# Mutating a nanobody against a DUF4160 protein

The target is a bacterial DUF4160 domain-containing protein: MPFELKIPPPWRSQGWKVKVRDRERVEPPHVTILHKTTAWRLELRGGEFLDREPDPGRVPHQVIDWVRQNIEVFRSNWDRMYPENPLASRRPDCEDDESQEK

The starting binder is a nanobody: QVQLQESGGGLVQAGGSLRLSCAASGRISGMQEVGWYRQAPGKERELVATITNVGMIFYADSVRGRFTIARDNAKNTVYLQMNSLNPEDTAVYYCNADTLDIALGKYYEYWGQGTQVTVSS

Here is the predicted structure of the unmutated complex.
Amino acid sequence: MPFELKIPPPWRSQGWKVKVRDRERVEPPHVTILHKTTAWRLELRGGEFLDREPDPGRVPHQVIDWVRQNIEVFRSNWDRMYPENPLASRRPDCEDDESQEK
Amino acid sequence: QVQLQESGGGLVQAGGSLRLSCAASGRISGMQEVGWYRQAPGKERELVATITNVGMIFYADSVRGRFTIARDNAKNTVYLQMNSLNPEDTAVYYCNADTLDIALGKYYEYWGQGTQVTVSS
């Protein structure tokens, strides 16, 4: 089942929704902002939009801010829904600086 | 289970003020959204004000500038300060909370039993 964090008024009554969608095979981890038939993906590590189209500028600034302020909720739900691709998994560059330290 | 209890309603003359309180049995700081609704006889229940877990506040146009919502996490209480009351504000006022169980990814909604506010001219 997808996870939806209910966006507050007034955007809720205007049809804005924010979800971690289920059954996706997509990397990187992200949350989806939805309005009518339009969808934007915001990645969960840095909180930035993944795509140039559709234009992120169409998303109200307050919706973007609200998503970012709640990013830990989306991160936790991503890890629950996608245990084989969690946020805590190593990025390709994170382990390569091994050092023999005293 | 969360229980919500409203208080502070009553009879007040037009132009007066009342402060409603909503005491919660669960931690109000963990509630995704808490707010006030009202219902006058023969009318649909309407949203009055909400406050989110991150402090975003919304007011209905009919009360903006006259009503103030505030959350006191230490007392586990949400307040609605109602100033410049008029007879059109007469209604039963309900506290509402949406809680999120992060581990299950599931919402639980709670309502109080309501408190009557009556504004006489």

All structures and binding outcomes here are computed predictions, not measurements. Numbering is sequential along each chain rather than by an antibody scheme.

The binder's Leu47, Thr52 and Phe58 cover a run of target prolines, Pro8 to Pro10. Its Met56 lies against target Pro8, Trp11 and Trp66, its Val54 meets target Gln69, and its Gln32 and Asn53 hydrogen-bond to target Asn70. Binder Gln32, Leu100 and Tyr107 line the target's N-terminal stretch, while binder Glu33 and Asp98 form salt bridges with target Arg12 and Lys6, respectively.

This is the first working design. Each new design is built on the current working design and compared with it.

## F58L + I102L

Binder Phe58 rests on target Pro9 and Pro10, while Ile102 grazes target Ser76, Asn77 and Arg80. If both become leucine, would you expect a stronger or weaker binder?

Prediction: Much weaker. No reliable pose emerges. Losing the aromatic ring over the prolines may be responsible, but this design cannot separate the mutations.

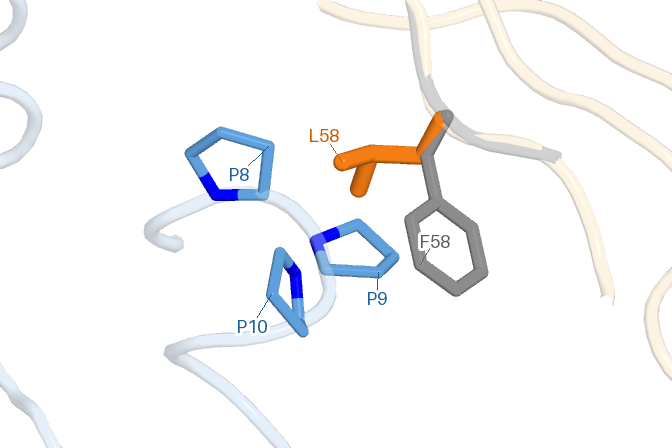
F58L overlaid on the earlier pose, with the old side chain gray, the new one orange, and target Pro8, Pro9 and Pro10 blue. The close-ups each come from a single predicted structure, whose polar contacts are dashed; a bond that most other predictions lack is treated as absent in the text.

## T50Y + L104I

Binder Thr50 lightly contacts target Pro9, and Leu104 just reaches target Arg80. Do tyrosine and isoleucine here improve predicted recognition?

Prediction: No, recognition worsens sharply. The binder cannot be placed with confidence. Tyrosine may crowd the proline loop, though either mutation could be at fault.

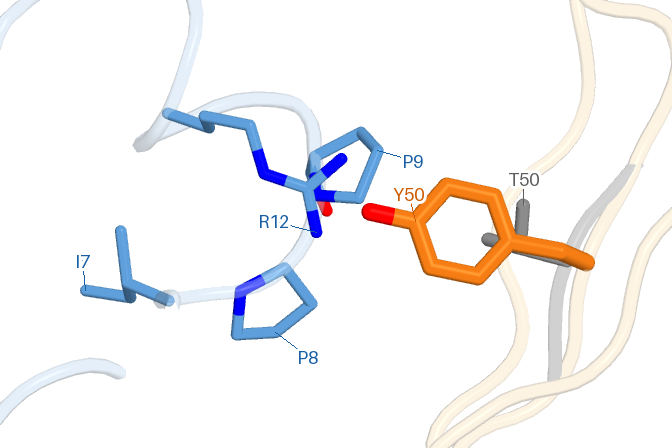
T50Y overlaid on the earlier pose, near target Ile7, Pro8, Pro9 and Arg12.

## Q32N + T99I

Binder Gln32 touches target Leu5 and hydrogen-bonds to target Asn70; binder Thr99 makes no lasting contact. Explain what these mutations do to modelled binding.

Prediction: They severely impair it, leaving the pose uncertain. Asparagine may be too short to preserve glutamine's contacts, or isoleucine may disturb the CDR3 loop.

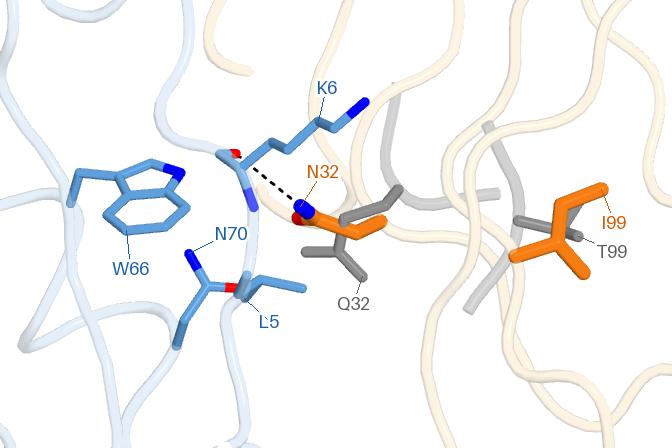
Q32N + T99I with target Leu5, Lys6, Trp66 and Asn70.

## F58R

If arginine replaces binder Phe58 over target Pro9 and Pro10, would you expect stronger or weaker binding?

Prediction: Much weaker, with no dependable pose. Aromatic faces stack well on proline rings, and a flexible, charged side chain is probably a poor substitute.

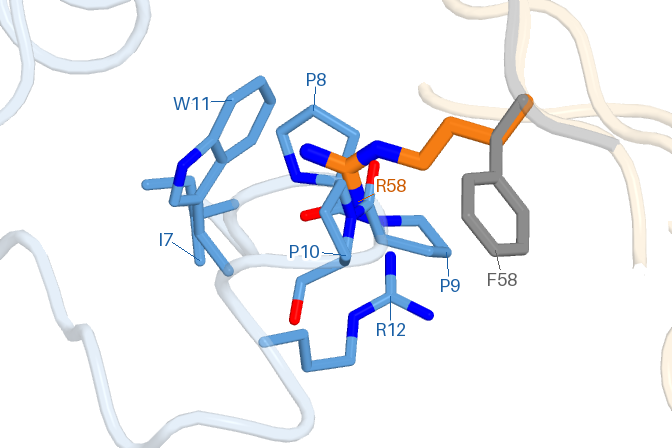
F58R overlaid on the earlier pose, beside target Ile7 through Arg12.

## Q32N + I102L

Binder Gln32 contacts target Leu5 and Asn70, and Ile102 skims target Ser76, Asn77 and Arg80. Does this conservative pair improve predicted recognition?

Prediction: No, it becomes far worse, and the pose is unresolved. Both mutations have appeared in other poor designs, but neither alone, so blame remains unassigned.

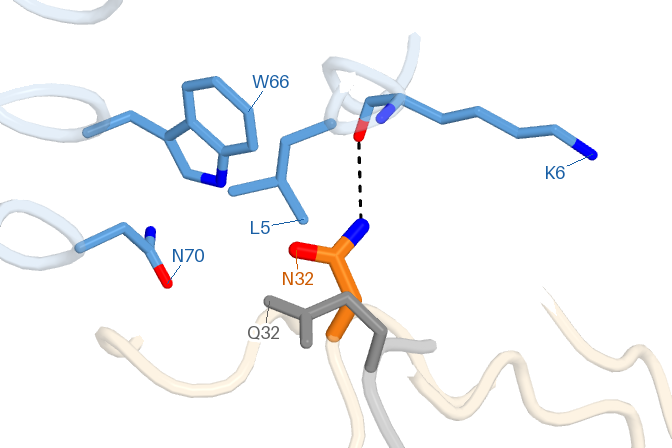
Q32N with target Leu5, Lys6, Trp66 and Asn70.

## T52V + I102D

Binder Thr52 sits against target Pro8, and Ile102 brushes the target helix around Ser76. What do valine and aspartate do to modelled binding?

Prediction: They greatly impair it. No trustworthy contacts are available to explain why. Valine removes a hydroxyl and aspartate adds a charge; either could be costly.

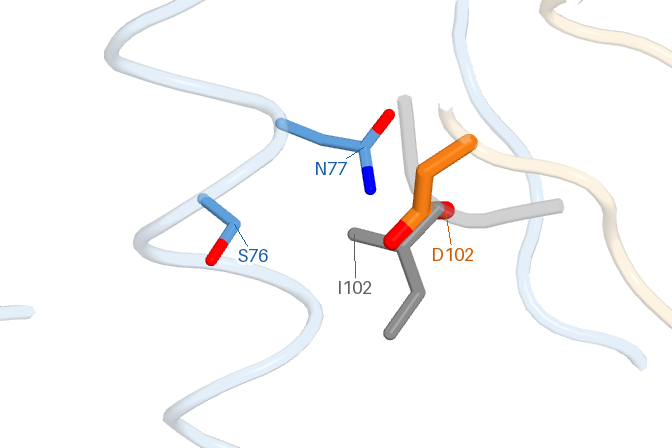
I102D overlaid on the earlier pose, near target Ser76 and Asn77.

## I102H

Binder Ile102 has only glancing contact with target Ser76, Asn77 and Arg80. With histidine there, would you expect a stronger or weaker binder?

Prediction: Weaker. The placement is uncertain, though a rigid, polar ring may fit poorly beside this helix.

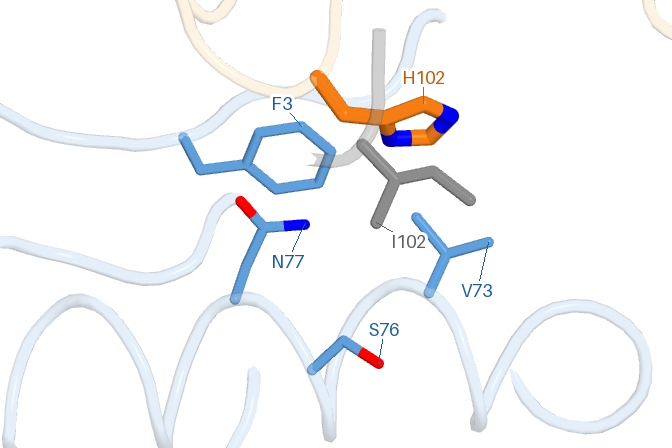
I102H with target Phe3, Val73, Ser76 and Asn77.

## Y107T

Binder Tyr107 lies against target Leu5 and Lys6 and hydrogen-bonds to that lysine's backbone. Does threonine improve predicted recognition?

Prediction: Yes, recognition improves, and this becomes the working design. Thr107 only grazes target Glu4 and Leu5, but binder Glu109 gains a salt bridge with target Lys6. Removing the bulky ring may let these charges meet, outweighing the lost contacts.

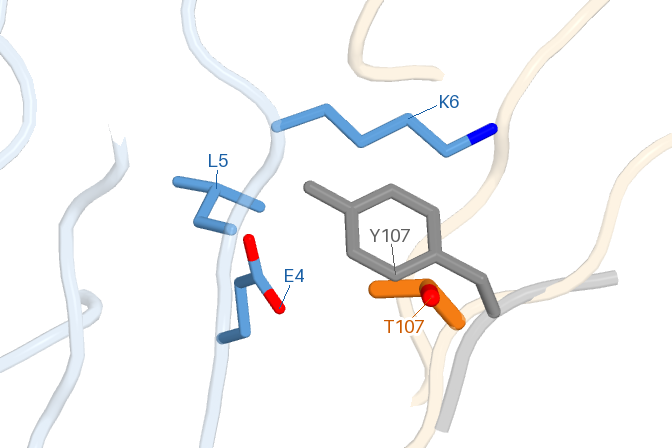
Y107T with target Glu4, Leu5 and Lys6.

## A103L

Binder Ala103 just reaches target Arg80. Explain what leucine does to modelled binding.

Prediction: It leaves binding about the same and is not kept. Leu103 also merely brushes target Arg80, so its extra bulk probably remains in solvent.

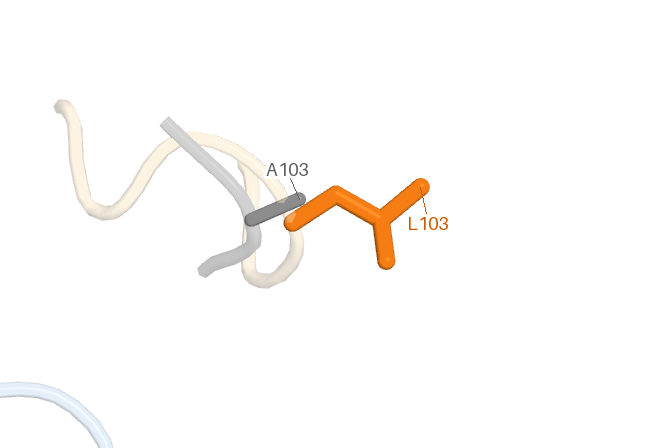
A103L, with no target residue close enough to draw.

## Q32F + M56T

Binder Gln32 contacts target Leu5 and Asn70, while Met56 nestles against target Pro8, Trp11 and Trp66. With both mutated, would you expect stronger or weaker binding?

Prediction: Much weaker. Phe32 presses against target Leu5, Trp66 and Asn70 without the hydrogen bond. Thr56 only skims target Pro8, Trp11, Trp66 and Gln69. Threonine probably cannot fill this hydrophobic patch as methionine does, although Phe32 may contribute to the loss.

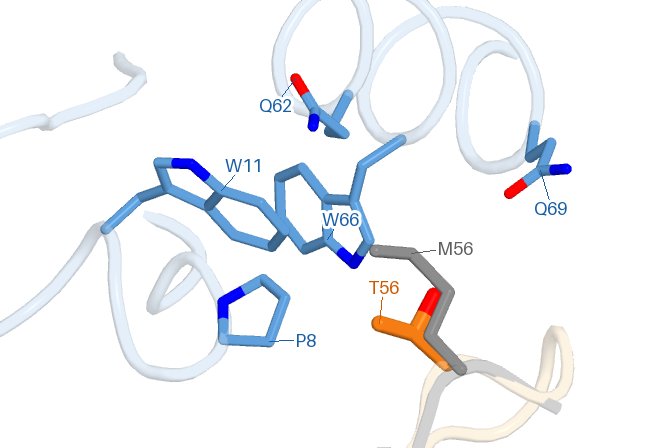
M56T with target Pro8, Trp11, Gln62, Trp66 and Gln69.

## D98R + L100N

Binder Asp98 pairs with target Lys6, and Leu100 rests on target Phe3 and Val73. Do arginine and asparagine improve predicted recognition?

Prediction: No, it worsens greatly, with no credible pose. Both are plausible causes: arginine could repel the lysine, and asparagine brings a polar amide to a nonpolar surface.

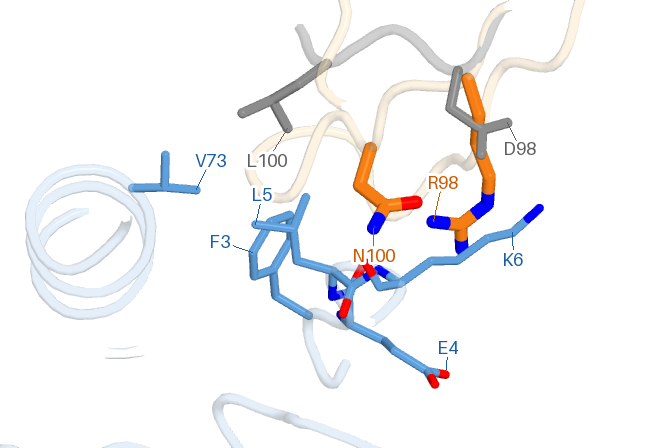
D98R + L100N overlaid on the earlier pose, near target Phe3 through Lys6 and Val73.

## G105I

Binder Gly105 lightly touches target Phe3, Asn77 and Arg80. What does isoleucine do to modelled binding?

Prediction: It impairs binding. Ile105 sits firmly against target Phe3, Ser76, Asn77 and Arg80, so lost contact is not the explanation. The loop may need glycine's small size or backbone freedom.

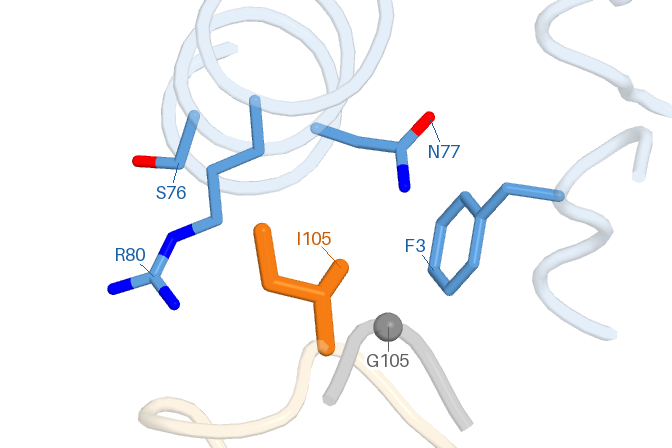
G105I with target Phe3, Ser76, Asn77 and Arg80.

## E33R + L100I

Binder Glu33 forms a salt bridge with target Arg12, and Leu100 contacts target Phe3 and Val73. Would you expect these mutations to give a stronger or weaker binder?

Prediction: Much weaker, and no pose is convincing. Placing arginine opposite arginine seems a likelier cause than the modest change to isoleucine, though neither is isolated.

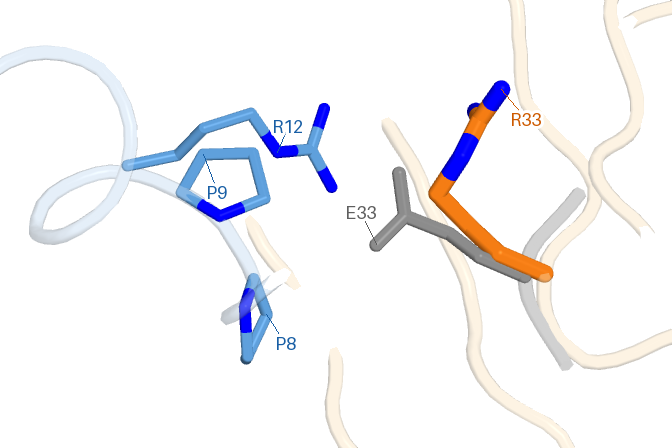
E33R overlaid on the earlier pose, near target Pro8, Pro9 and Arg12.

## Q32L + L100I

Binder Gln32 touches target Leu5 and hydrogen-bonds to target Asn70; binder Leu100 meets target Phe3 and Val73. Does this pair improve predicted recognition?

Prediction: Yes, and both join Y107T in the working design. Leu32 retains target Leu5 but loses the hydrogen bond, and Ile100 retains only target Phe3. A better hydrophobic fit along the strand is possible, but the contacts do not explain the gain, and neither mutation can claim it alone.

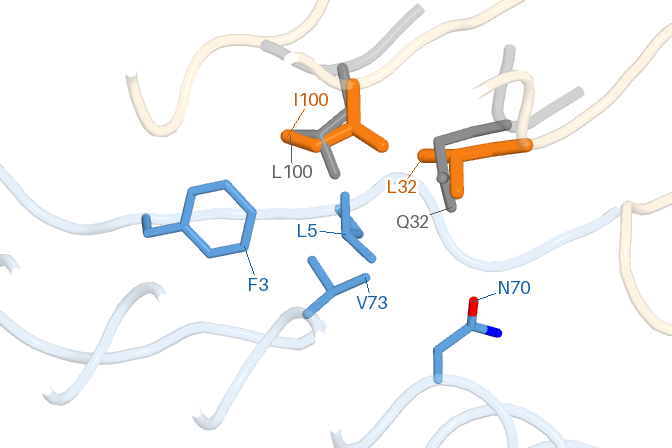
Q32L + L100I with target Phe3, Leu5, Asn70 and Val73.

## G105A

Binder Gly105 still grazes target Phe3, Asn77 and Arg80. Explain what adding only a methyl group does to modelled binding.

Prediction: It impairs binding, although Ala105 makes fuller contact with target Phe3 and Arg80. A penalty for so small an addition suggests that loop geometry matters here.

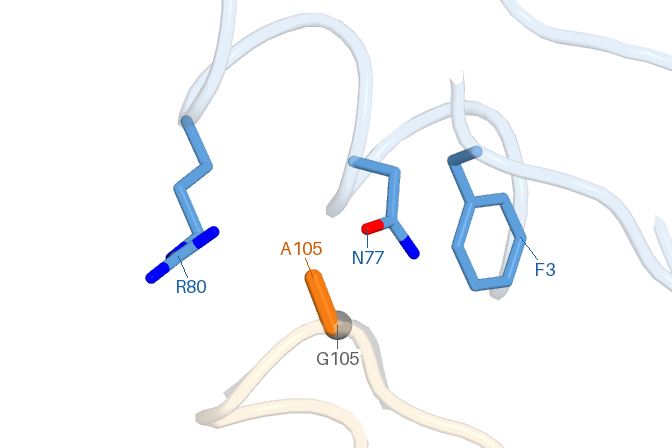
G105A with target Phe3, Asn77 and Arg80.

## T50S

Binder Thr50 brushes target Pro9. With serine instead, would you expect stronger or weaker binding?

Prediction: Neither; it is comparable, and threonine stays. Ser50 keeps the same light contact, suggesting that threonine's methyl contributes little.

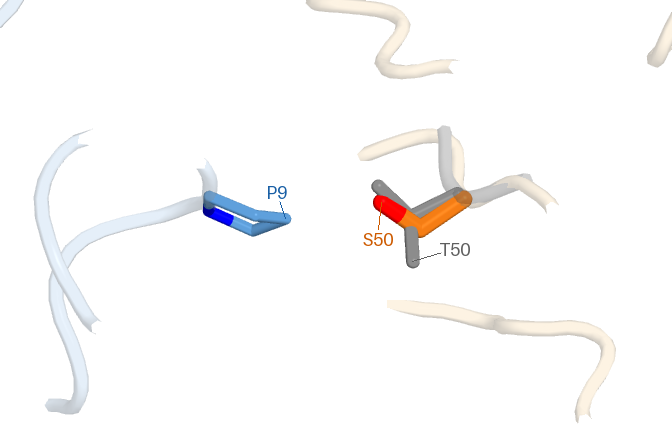
T50S with target Pro9.

## G105Y

Binder Gly105 lies just within reach of target Phe3, Asn77 and Arg80. Does tyrosine improve predicted recognition?

Prediction: No, recognition worsens. Tyr105 lies across target Phe3, Ser76, Asn77 and Arg80, while binder Leu32 loses contact with target Leu5. As with isoleucine and alanine, a side chain may alter how the loop sits.

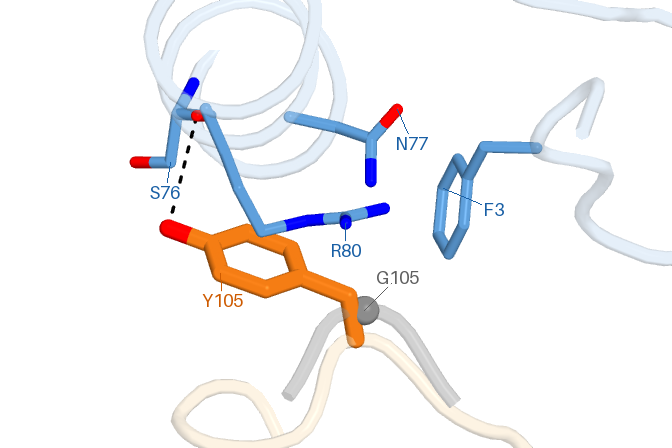
G105Y with target Phe3, Ser76, Asn77 and Arg80.

## F58L

Binder Phe58 covers target Pro9 and Pro10. What does leucine alone do to modelled binding?

Prediction: It severely impairs binding. Leu58 keeps target Pro9 but loses Pro10. Together with F58R, this suggests that the site needs a broad, flat ring and that hydrophobicity alone is insufficient.

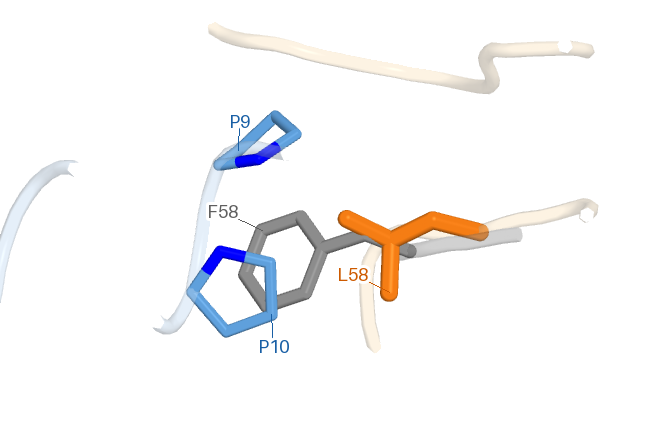
F58L with target Pro9 and Pro10.

## I102Q

Binder Ile102 now skims target Val73 and Ser76. If it becomes glutamine, would you expect a stronger or weaker binder?

Prediction: Neither; binding is similar, and isoleucine stays. Gln102 lightly touches target Glu72, Val73, Ser76, Asn77 and Arg80, while binder Leu32 loses its contact with target Leu5. Flexible glutamine may adapt to this edge more easily than histidine, though the two are tested in different working designs.

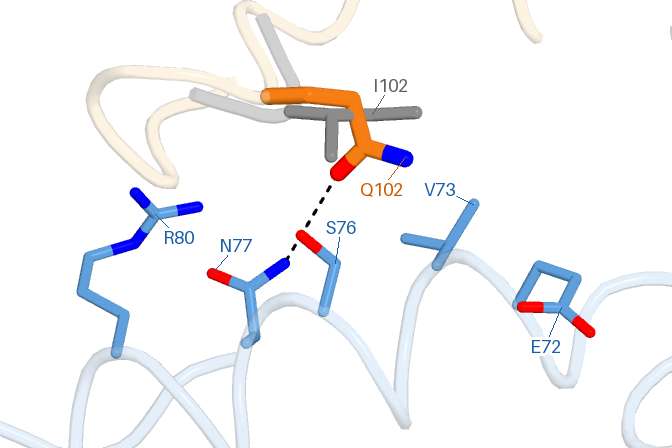
I102Q with target Glu72, Val73, Ser76, Asn77 and Arg80.

## Y107T + Q32L + L100I

The best design overall carries these three mutations: QVQLQESGGGLVQAGGSLRLSCAASGRISGMLEVGWYRQAPGKERELVATITNVGMIFYADSVRGRFTIARDNAKNTVYLQMNSLNPEDTAVYYCNADTIDIALGKTYEYWGQGTQVTVSS

It is predicted to bind far better than the start, with moderate confidence in the modelled interface.

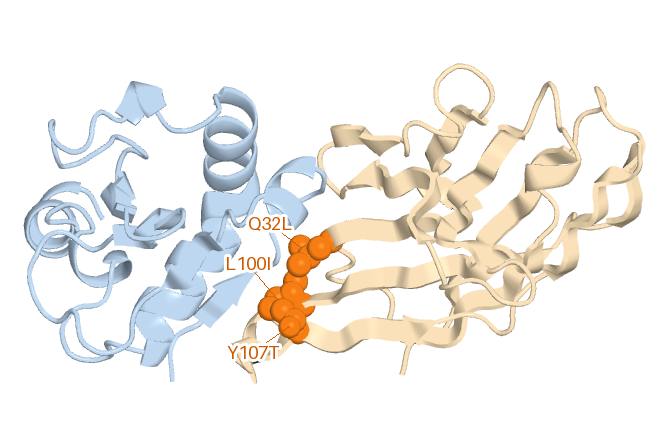
The final complex, with the target pale blue, the binder pale orange and the mutated side chains as orange spheres.

## What this target wants

The predictions favor a binder that covers the target's proline run and neighboring strand. Aromatic Phe58 over target Pro9 and Pro10 has the clearest support, with binder Leu47 and Thr52 also covering the prolines. A long, nonpolar Met56 appears to suit target Trp11 and Trp66. Aliphatic Leu32 and Ile100, favored as a pair, meet target Leu5 and Phe3. Binder Asn53 and Val54 contact target Asn70 and Gln69, but alternatives are untested.

They also favor acidic partners for the target's positive charges: binder Glu33 for target Arg12, and binder Asp98 and Glu109 for target Lys6, with a small threonine at binder position 107.

The predictions argue against replacing Phe58 with leucine or arginine, putting histidine at binder position 102, or giving Gly105 a side chain, even one that adds contacts. On the less direct evidence of paired mutations, they also discourage reversing the binder's interface charges and shortening Met56.